The target is a dinitrogenase iron-molybdenum cofactor biosynthesis domain-containing protein from Syntrophobacteraceae.

Target sequence: MPETTMPFEEGFLKVAIPRFGPDIAPHFATAPEILLCVVHKGRVRLRMPLDVAQQGMQQKLEKVLALGVQVFICGAIEERARVFLERRGIRVLTDRSGPVAEIVRRFALEEGTKKPPSPRPTL

Starting binder sequence: QSKEEIYEEFLRLRRRAKKLAKQHKIDLEFDDGIEGDGFVFEDPAELEAFMDVIRDIFYNLFYLLNQ

Backbone model:
């Protein structure tokens, strides 16, 4: 399951957002749901809420990792959980609050306005 | 493979994805809720890439559900 070939082909990104009802969860550790979104060209193409209410912190982290997300958007998060995600290449955006729908829409629009990358020598 | 064939393959994939999500009580939503086909991908390559993303999500979901 090669992650390196999917996220930037055609501009698709997987985003995970812990939530409580319609709002971003104030604390990741106690969030009952994680919303998986697929963002592409300024739009949210897919939303899949996942029930994690019965899962401890490590189980939640393993689920986020297994889903292969590129971006994790949250409110408060414990340092060791943030480090766990970042060390595995996941971009963590912290200290957000308010309606998840607005947060993810704004993120999608910001990502959709990115210019094509400059020519870059072959890796 | 024609654009129409790729689109019909996508419709089958979407139907399967929604059926599986419903079986596991997951409220899966596509696009922004526009009725009809709900998609405006003009490039078949973009639609194929989206289908690959959906397949990847469901492969990982099956892994998680079988733990």
């Amino acid at each position: 399951m090669p992650e390196t070939t999917m996220p930037f082909e055609e501009g698709f990104l997987k985003v995970a957002i812990p939530r409580f009802g319609p709002d971003i969860a104030p604390h990741f550790a106690t969030a009952p749901e994680i919303l998986l979104c697929v963002v592409h060209k300024g739009r949210v193409r897919l939303r899949m809420p996942l029930d994690v209410a019965q899962q401890g912190m490590q189980q939640k982290l393993e689920k986020v990792l297994a889903l292969g997300v590129q971006v994790f958007i949250c409110g408060a998060i414990e340092e060791r959980a943030r480090v766990f995600l970042e060390r595995r290449g996941i971009r963590v955006l912290t200290d957000r609050s308010g309606p998840v729908a607005e947060i993810v829409r704004r993120f999608a629009l910001e990502e959709g306005t990115k210019k094509p990358p400059s020519p870059r020598p072959t890796l | 493979q024609s654009k129409e064939e790729i689109y019909e393959e996508f419709l089958r994939l979407r139907r399967r994805a929604k059926k599986l999500a419903k079986q596991h009580k997951i409220d899966l939503e596509f696009d922004d809720g526009i009725e009809g086909d709900g998609f405006v991908f003009e490039d078949p390559a973009e639609l194929e890439a989206f289908m690959d993303v959906i397949r990847d999500i469901f492969y990982n979901l099956f892994y998680l559900l079988n733990q």

All structures and outcomes here were computed, not measured.

The first design combined the binder edits Leu28→Asn, Gly38→His and Glu46→Phe, and it greatly underperformed the starting binder in silico. Leu28, in a loop, had rested on target Leu46 and Met48, while Glu46, in the second helix, had formed a salt bridge with target Lys41. Losing this hydrophobic contact or charge pair may have mattered, but no reliable binding arrangement emerged to show how. The starting binder remained the working design.

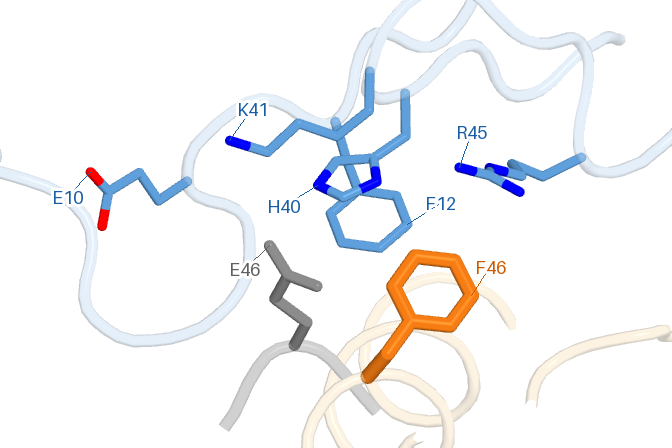
Glu46→Phe with target Glu10, Phe12, His40, Lys41 and Arg45; the old side chain is gray, the new one orange and the target's residues blue. Each close-up shows one of several predicted models, with close polar atoms joined by dashes; the description keeps to bonds found in a majority of the models.

Glu46→Leu with Tyr59→Ile was predicted to be harmless, though no improvement, and was not kept. Leucine gave up the salt bridge to target Lys41 and only grazed target Phe12 and His40, but it also removed a negative charge from beside target Glu10. These effects may have cancelled. Neither residue at binder position 59 made steady contact.

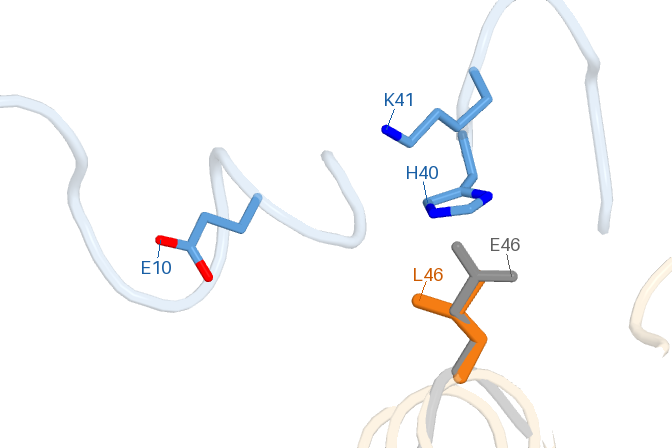
Glu46→Leu with target Glu10, His40 and Lys41.

Phe39→Gly, Val40→Ser and Tyr59→Arg together were computed to be favorable and gave the new working design. Loop residue Phe39 had made no lasting contact, whereas the backbone of Gly39 hydrogen-bonded to target Arg45, as the backbone of binder Asp31 now did too. Ser40 only brushed that arginine, and Arg59 stayed off the target. Glycine's flexibility may have let the loop settle around Arg45, although no edit was tested alone.

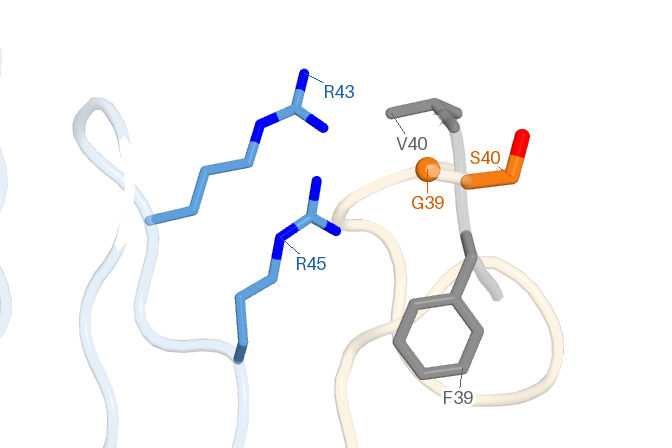
Phe39→Gly and Val40→Ser with target Arg43 and Arg45.

The design carrying Leu28→Val and Asp32→Trp underperformed the working design in silico. Valine still lay against target Leu46 and Met48, and tryptophan, like the aspartate before it, scarcely reached target Arg45. The losses appeared nearby, including Asp31's new bond to Arg45 and binder Asp27's contact with target Pro49, which suggested a disturbance around the binder's strand.

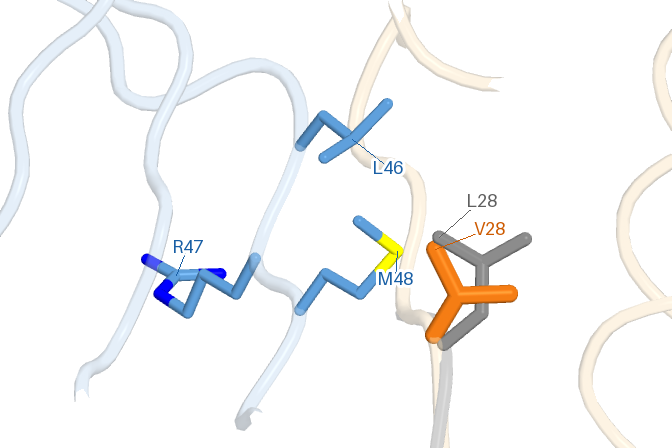
Leu28→Val with target Leu46, Arg47 and Met48.

Leu28→Met, Glu46→His and Val53→Leu were predicted to be harmful as a set. Met28 preserved leucine's contacts, His46 traded the salt bridge with target Lys41 for a hydrogen bond to target Glu10, and Leu53 added target Pro7 to valine's partners. However, the new bonds from binder Asp31 and Gly39 to target Arg45 disappeared. A larger side chain on the helix may have altered how the binder sat.

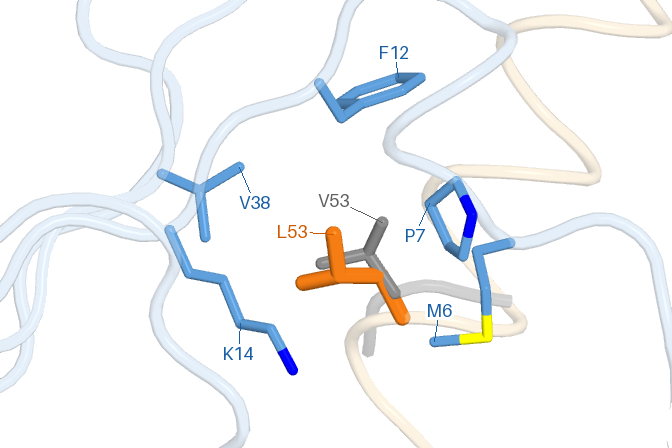
Val53→Leu with target Met6, Pro7, Phe12, Lys14 and Val38.

The pair Gly38→Trp and Leu61→Ile was computed to be unfavorable. The backbone of loop residue Gly38 had hydrogen-bonded to target Arg43, and Leu61, late in the second helix, had touched target Met48. Neither replacement held a contact. Binder Ser40 gained a hydrogen bond to target Arg45, but Asp31 and Gly39 each lost one, as might happen if the loop needed a conformation accessible mainly to glycine.

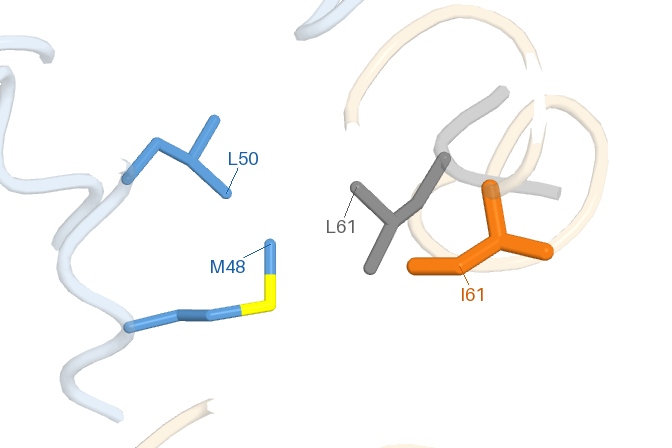
Leu61→Ile with target Met48 and Leu50.

With Glu29→Pro, Phe41→Ile and Glu46→Asp, the binder underperformed in silico by a wide margin. Strand residue Glu29 had formed both backbone hydrogen bonding and a salt bridge with target Arg47. Proline, which has neither an amide hydrogen nor a charge, made neither, and the binder shifted so that its Glu35 paired with Arg47 instead. Ile41 lost phenylalanine's contacts with target Phe12 and His40, while Asp46 kept the salt bridge to target Lys41. Disrupted strand pairing was a plausible cause.

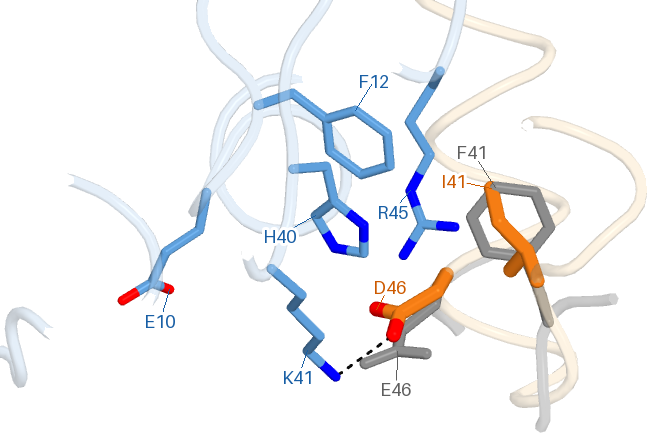
Glu46→Asp and Phe41→Ile with target Glu10, Phe12, His40, Lys41 and Arg45.

Ile26→Met with Glu29→Asp was predicted to be very harmful. Met26 still touched target Met48, and Asp29 retained both kinds of interaction with target Arg47. Elsewhere, binder Asp31 loosened its hold on target Arg45 and binder Phe50 left target Leu46, but the contacts did not readily explain so large a decline.

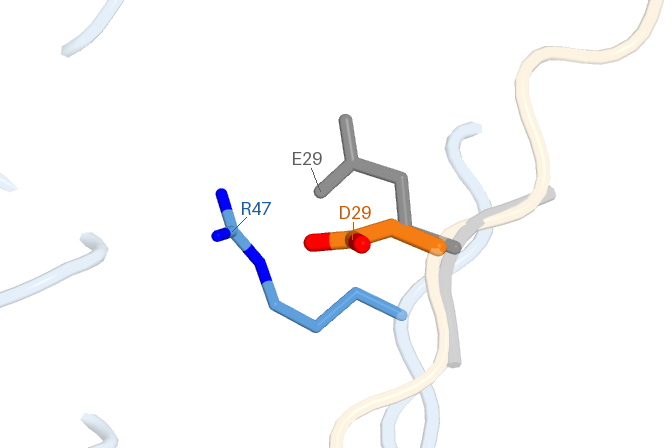
Glu29→Asp with target Arg47.

Asp31→Glu and Asp56→Phe together were computed to be strongly unfavorable, and no dependable complex was obtained. Asp31 had paired its backbone with that of target Arg45, and Asp56, on the second helix, had formed a salt bridge with target Lys14. Phenylalanine could not replace that charge pair, though the longer side chain on the strand may also have contributed.

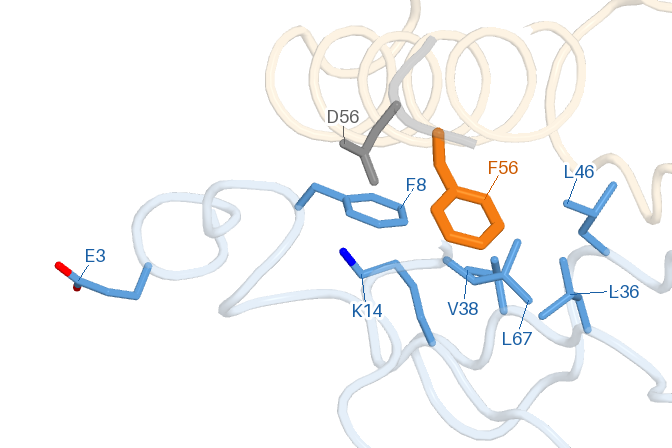
Asp56→Phe with target Glu3, Phe8, Lys14, Leu36, Val38, Leu46 and Leu67.

The design with Glu46→Tyr and Ile57→Glu underperformed severely in silico. Ile57, on the second helix, had nestled among target Lys14, Leu36, Leu46 and Met48. Glutamate formed a salt bridge with that lysine but lost Leu46 and Met48, and the binder shifted. Tyr46 leaned on target Phe12 and His40, without the salt bridge to Lys41. Placing a charge in a largely hydrophobic patch probably cost more than the new ion pair returned.

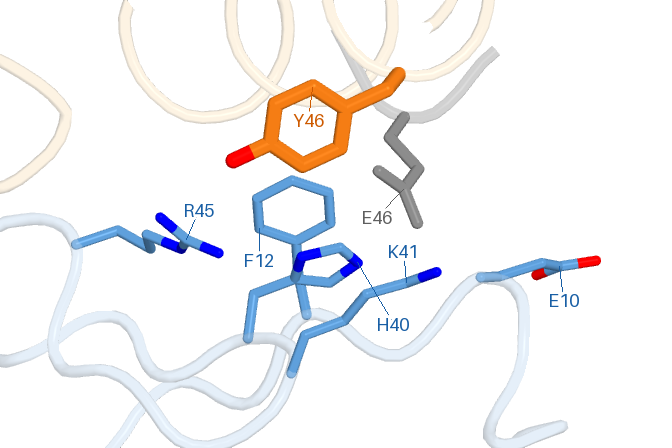
Glu46→Tyr with target Glu10, Phe12, His40, Lys41 and Arg45.

Leu20→Tyr with Ser40→Ala outperformed the working design in silico and replaced it. Position 20, in the first helix, made no steady target contact before or after, and alanine skimmed target Arg45 just as serine had. Binder Asn60 gained a hydrogen bond to the backbone of target Leu67, but the edited residues' own contacts left the improvement unexplained.

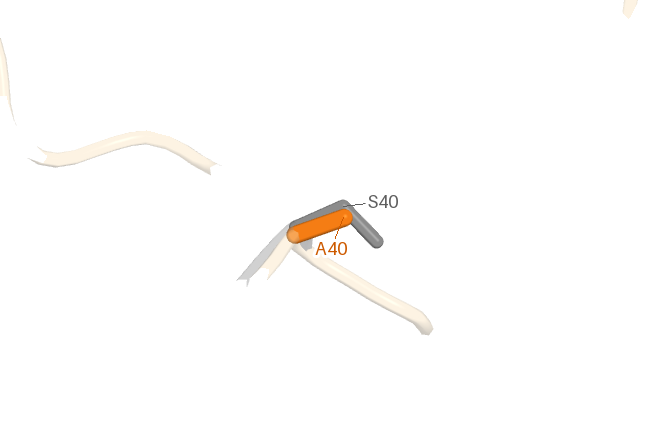
Ser40→Ala, with no target residue near enough to be drawn.

Asp32→Pro and Asp56→Glu were jointly predicted to be harmful. Glu56 kept the salt bridge to target Lys14 and reached the backbone of target Thr5, but left Phe8. Pro32 lost aspartate's faint contact with target Arg45. Although binder Asp31 gained a salt bridge to Arg45, backbone bonds from Asp31, Gly38 and Gly39 to the side chains of target Arg43 and Arg45 vanished. Proline may have constrained the loop unhelpfully.

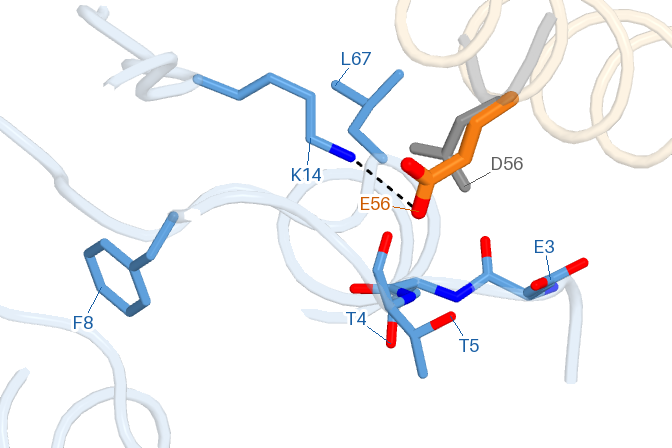
Asp56→Glu with target Glu3, Thr4, Thr5, Phe8, Lys14 and Leu67.

The combination of Asp27→Arg and Leu61→Val was computed to be neutral and was not carried forward. Loop position 27 lay against target Pro49 with either charge, and valine maintained leucine's contact with target Met48. Both sites appeared to allow some variation.

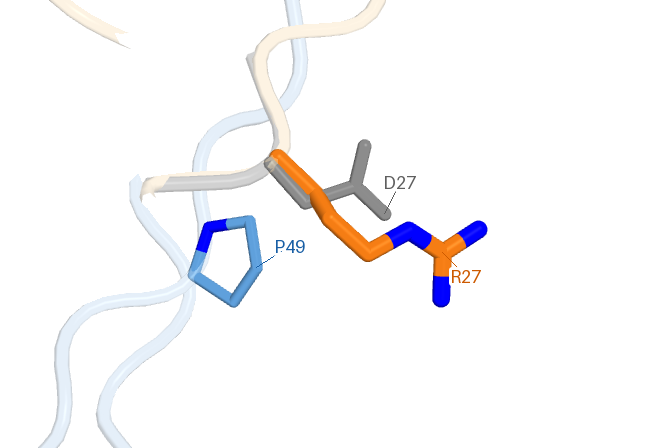
Asp27→Arg with target Pro49.

Gly38→Glu, Phe41→Asp and Phe58→Asp underperformed in silico. None of the new acidic residues held a target contact. Gone were Gly38's bond to target Arg43, Phe41's packing against target Phe12 and Arg45, and Phe58's light touch on target Met48. Binder Asp31 and Gly39 also lost bonds to Arg45. Negative charge near the arginines was apparently no substitute for loop shape and aromatic packing.

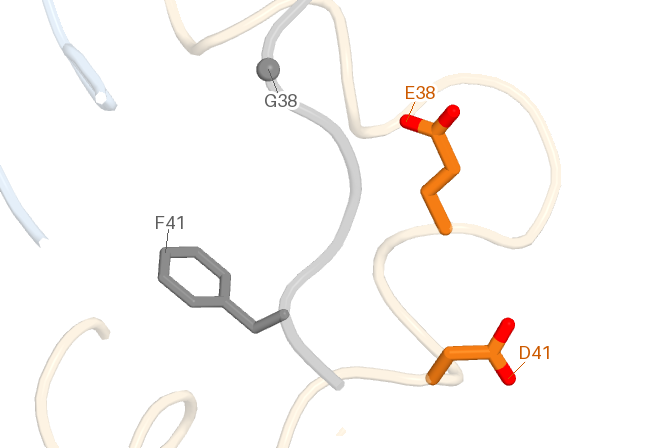
Phe41→Asp and Gly38→Glu, with the old binder laid onto the new pose and no target residue near enough to be drawn.

Introducing Gly39→Glu, Glu46→Asn and Phe50→Asp was predicted to be highly harmful, leaving no credible docked structure. Phe50, on the second helix, had sat among target Phe12, Val38, Arg45 and Leu46, a mostly nonpolar setting ill suited to aspartate. The design also gave up the glycine that bonded to target Arg45 and the charge that paired with target Lys41, so the causes could not be separated.

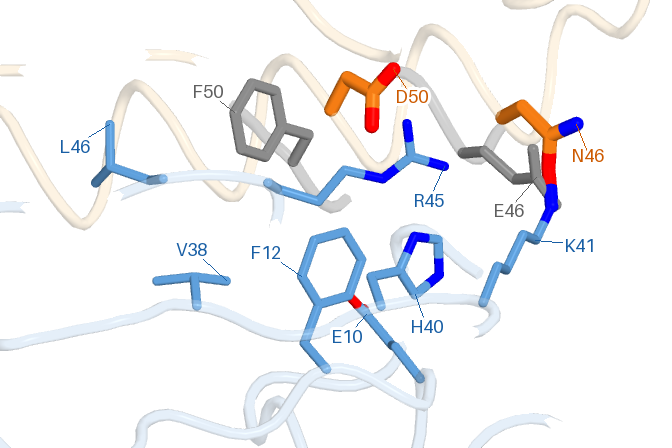
Glu46→Asn and Phe50→Asp with target Glu10, Phe12, Val38, His40, Lys41, Arg45 and Leu46.

Ala49→Asn, Phe50→Val and Leu61→Tyr were computed to be deeply unfavorable, and the binder's placement was uncertain. Ala49 had fitted against target Glu9, Glu10 and Phe12, where asparagine may have been too large. Valine probably could not fill the space left by Phe50, and tyrosine may have crowded target Met48.

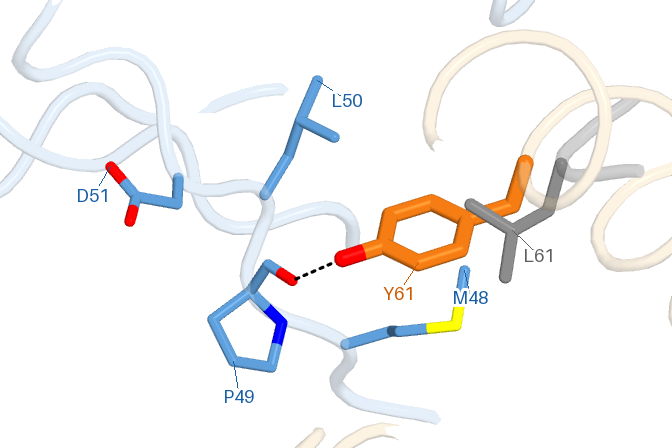
Leu61→Tyr with target Met48, Pro49, Leu50 and Asp51.

The best design overall carried Leu20→Tyr, Phe39→Gly, Val40→Ala (by way of serine) and Tyr59→Arg. It far outperformed the starting binder in silico, and its interface was predicted with confidence.

Final binder sequence: QSKEEIYEEFLRLRRRAKKYAKQHKIDLEFDDGIEGDGGAFEDPAELEAFMDVIRDIFRNLFYLLNQ

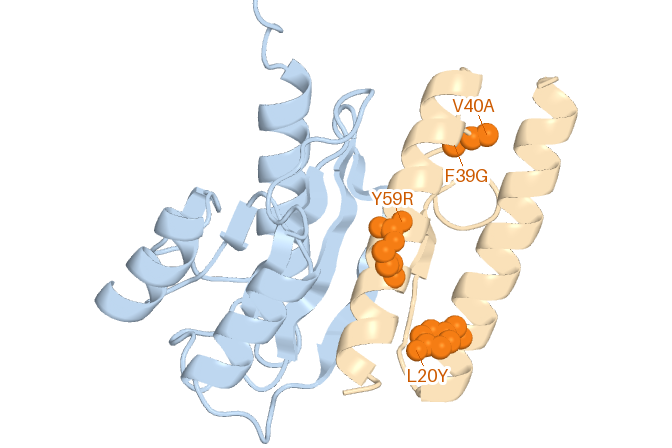
The whole final complex, with the target pale blue, the binder pale orange and the side chains that differ from the start as orange spheres.

The predictions favored a binder that paired a strand with the target's own, through Glu29 and Asp31 opposite target Arg47 and Arg45. Before that strand, hydrophobic Ile26 and Leu28 covered target Met48 and Leu46. After it, glycines at 38 and 39 offered their backbones to target Arg43 and Arg45, followed by a small residue at 40 and an aromatic ring at 41.

On the second helix, the favored pattern was a small Ala49, an aromatic Phe50 and aliphatic Val53, Ile57, Leu61 and Leu64, spanning the surface from target Phe12 and Val38 to Met48 and Leu67. Asp56 paired with target Lys14, and Asn60 bonded to the backbone of target Ala66 and Leu67. Leucine at binder position 46, arginine at 27 and valine at 61 appeared tolerable.

Because edits always came in groups, the cautions are inferences. The predictions argued against charge at binder positions 41, 50 and 57, a smaller side chain at 50, proline in or just after the strand, and replacement of either loop glycine. Even conservative swaps at 29, 31 and 56 occurred only in poorer designs, and new side-chain contacts did not appear to make up for lost backbone bonds to the target's arginines.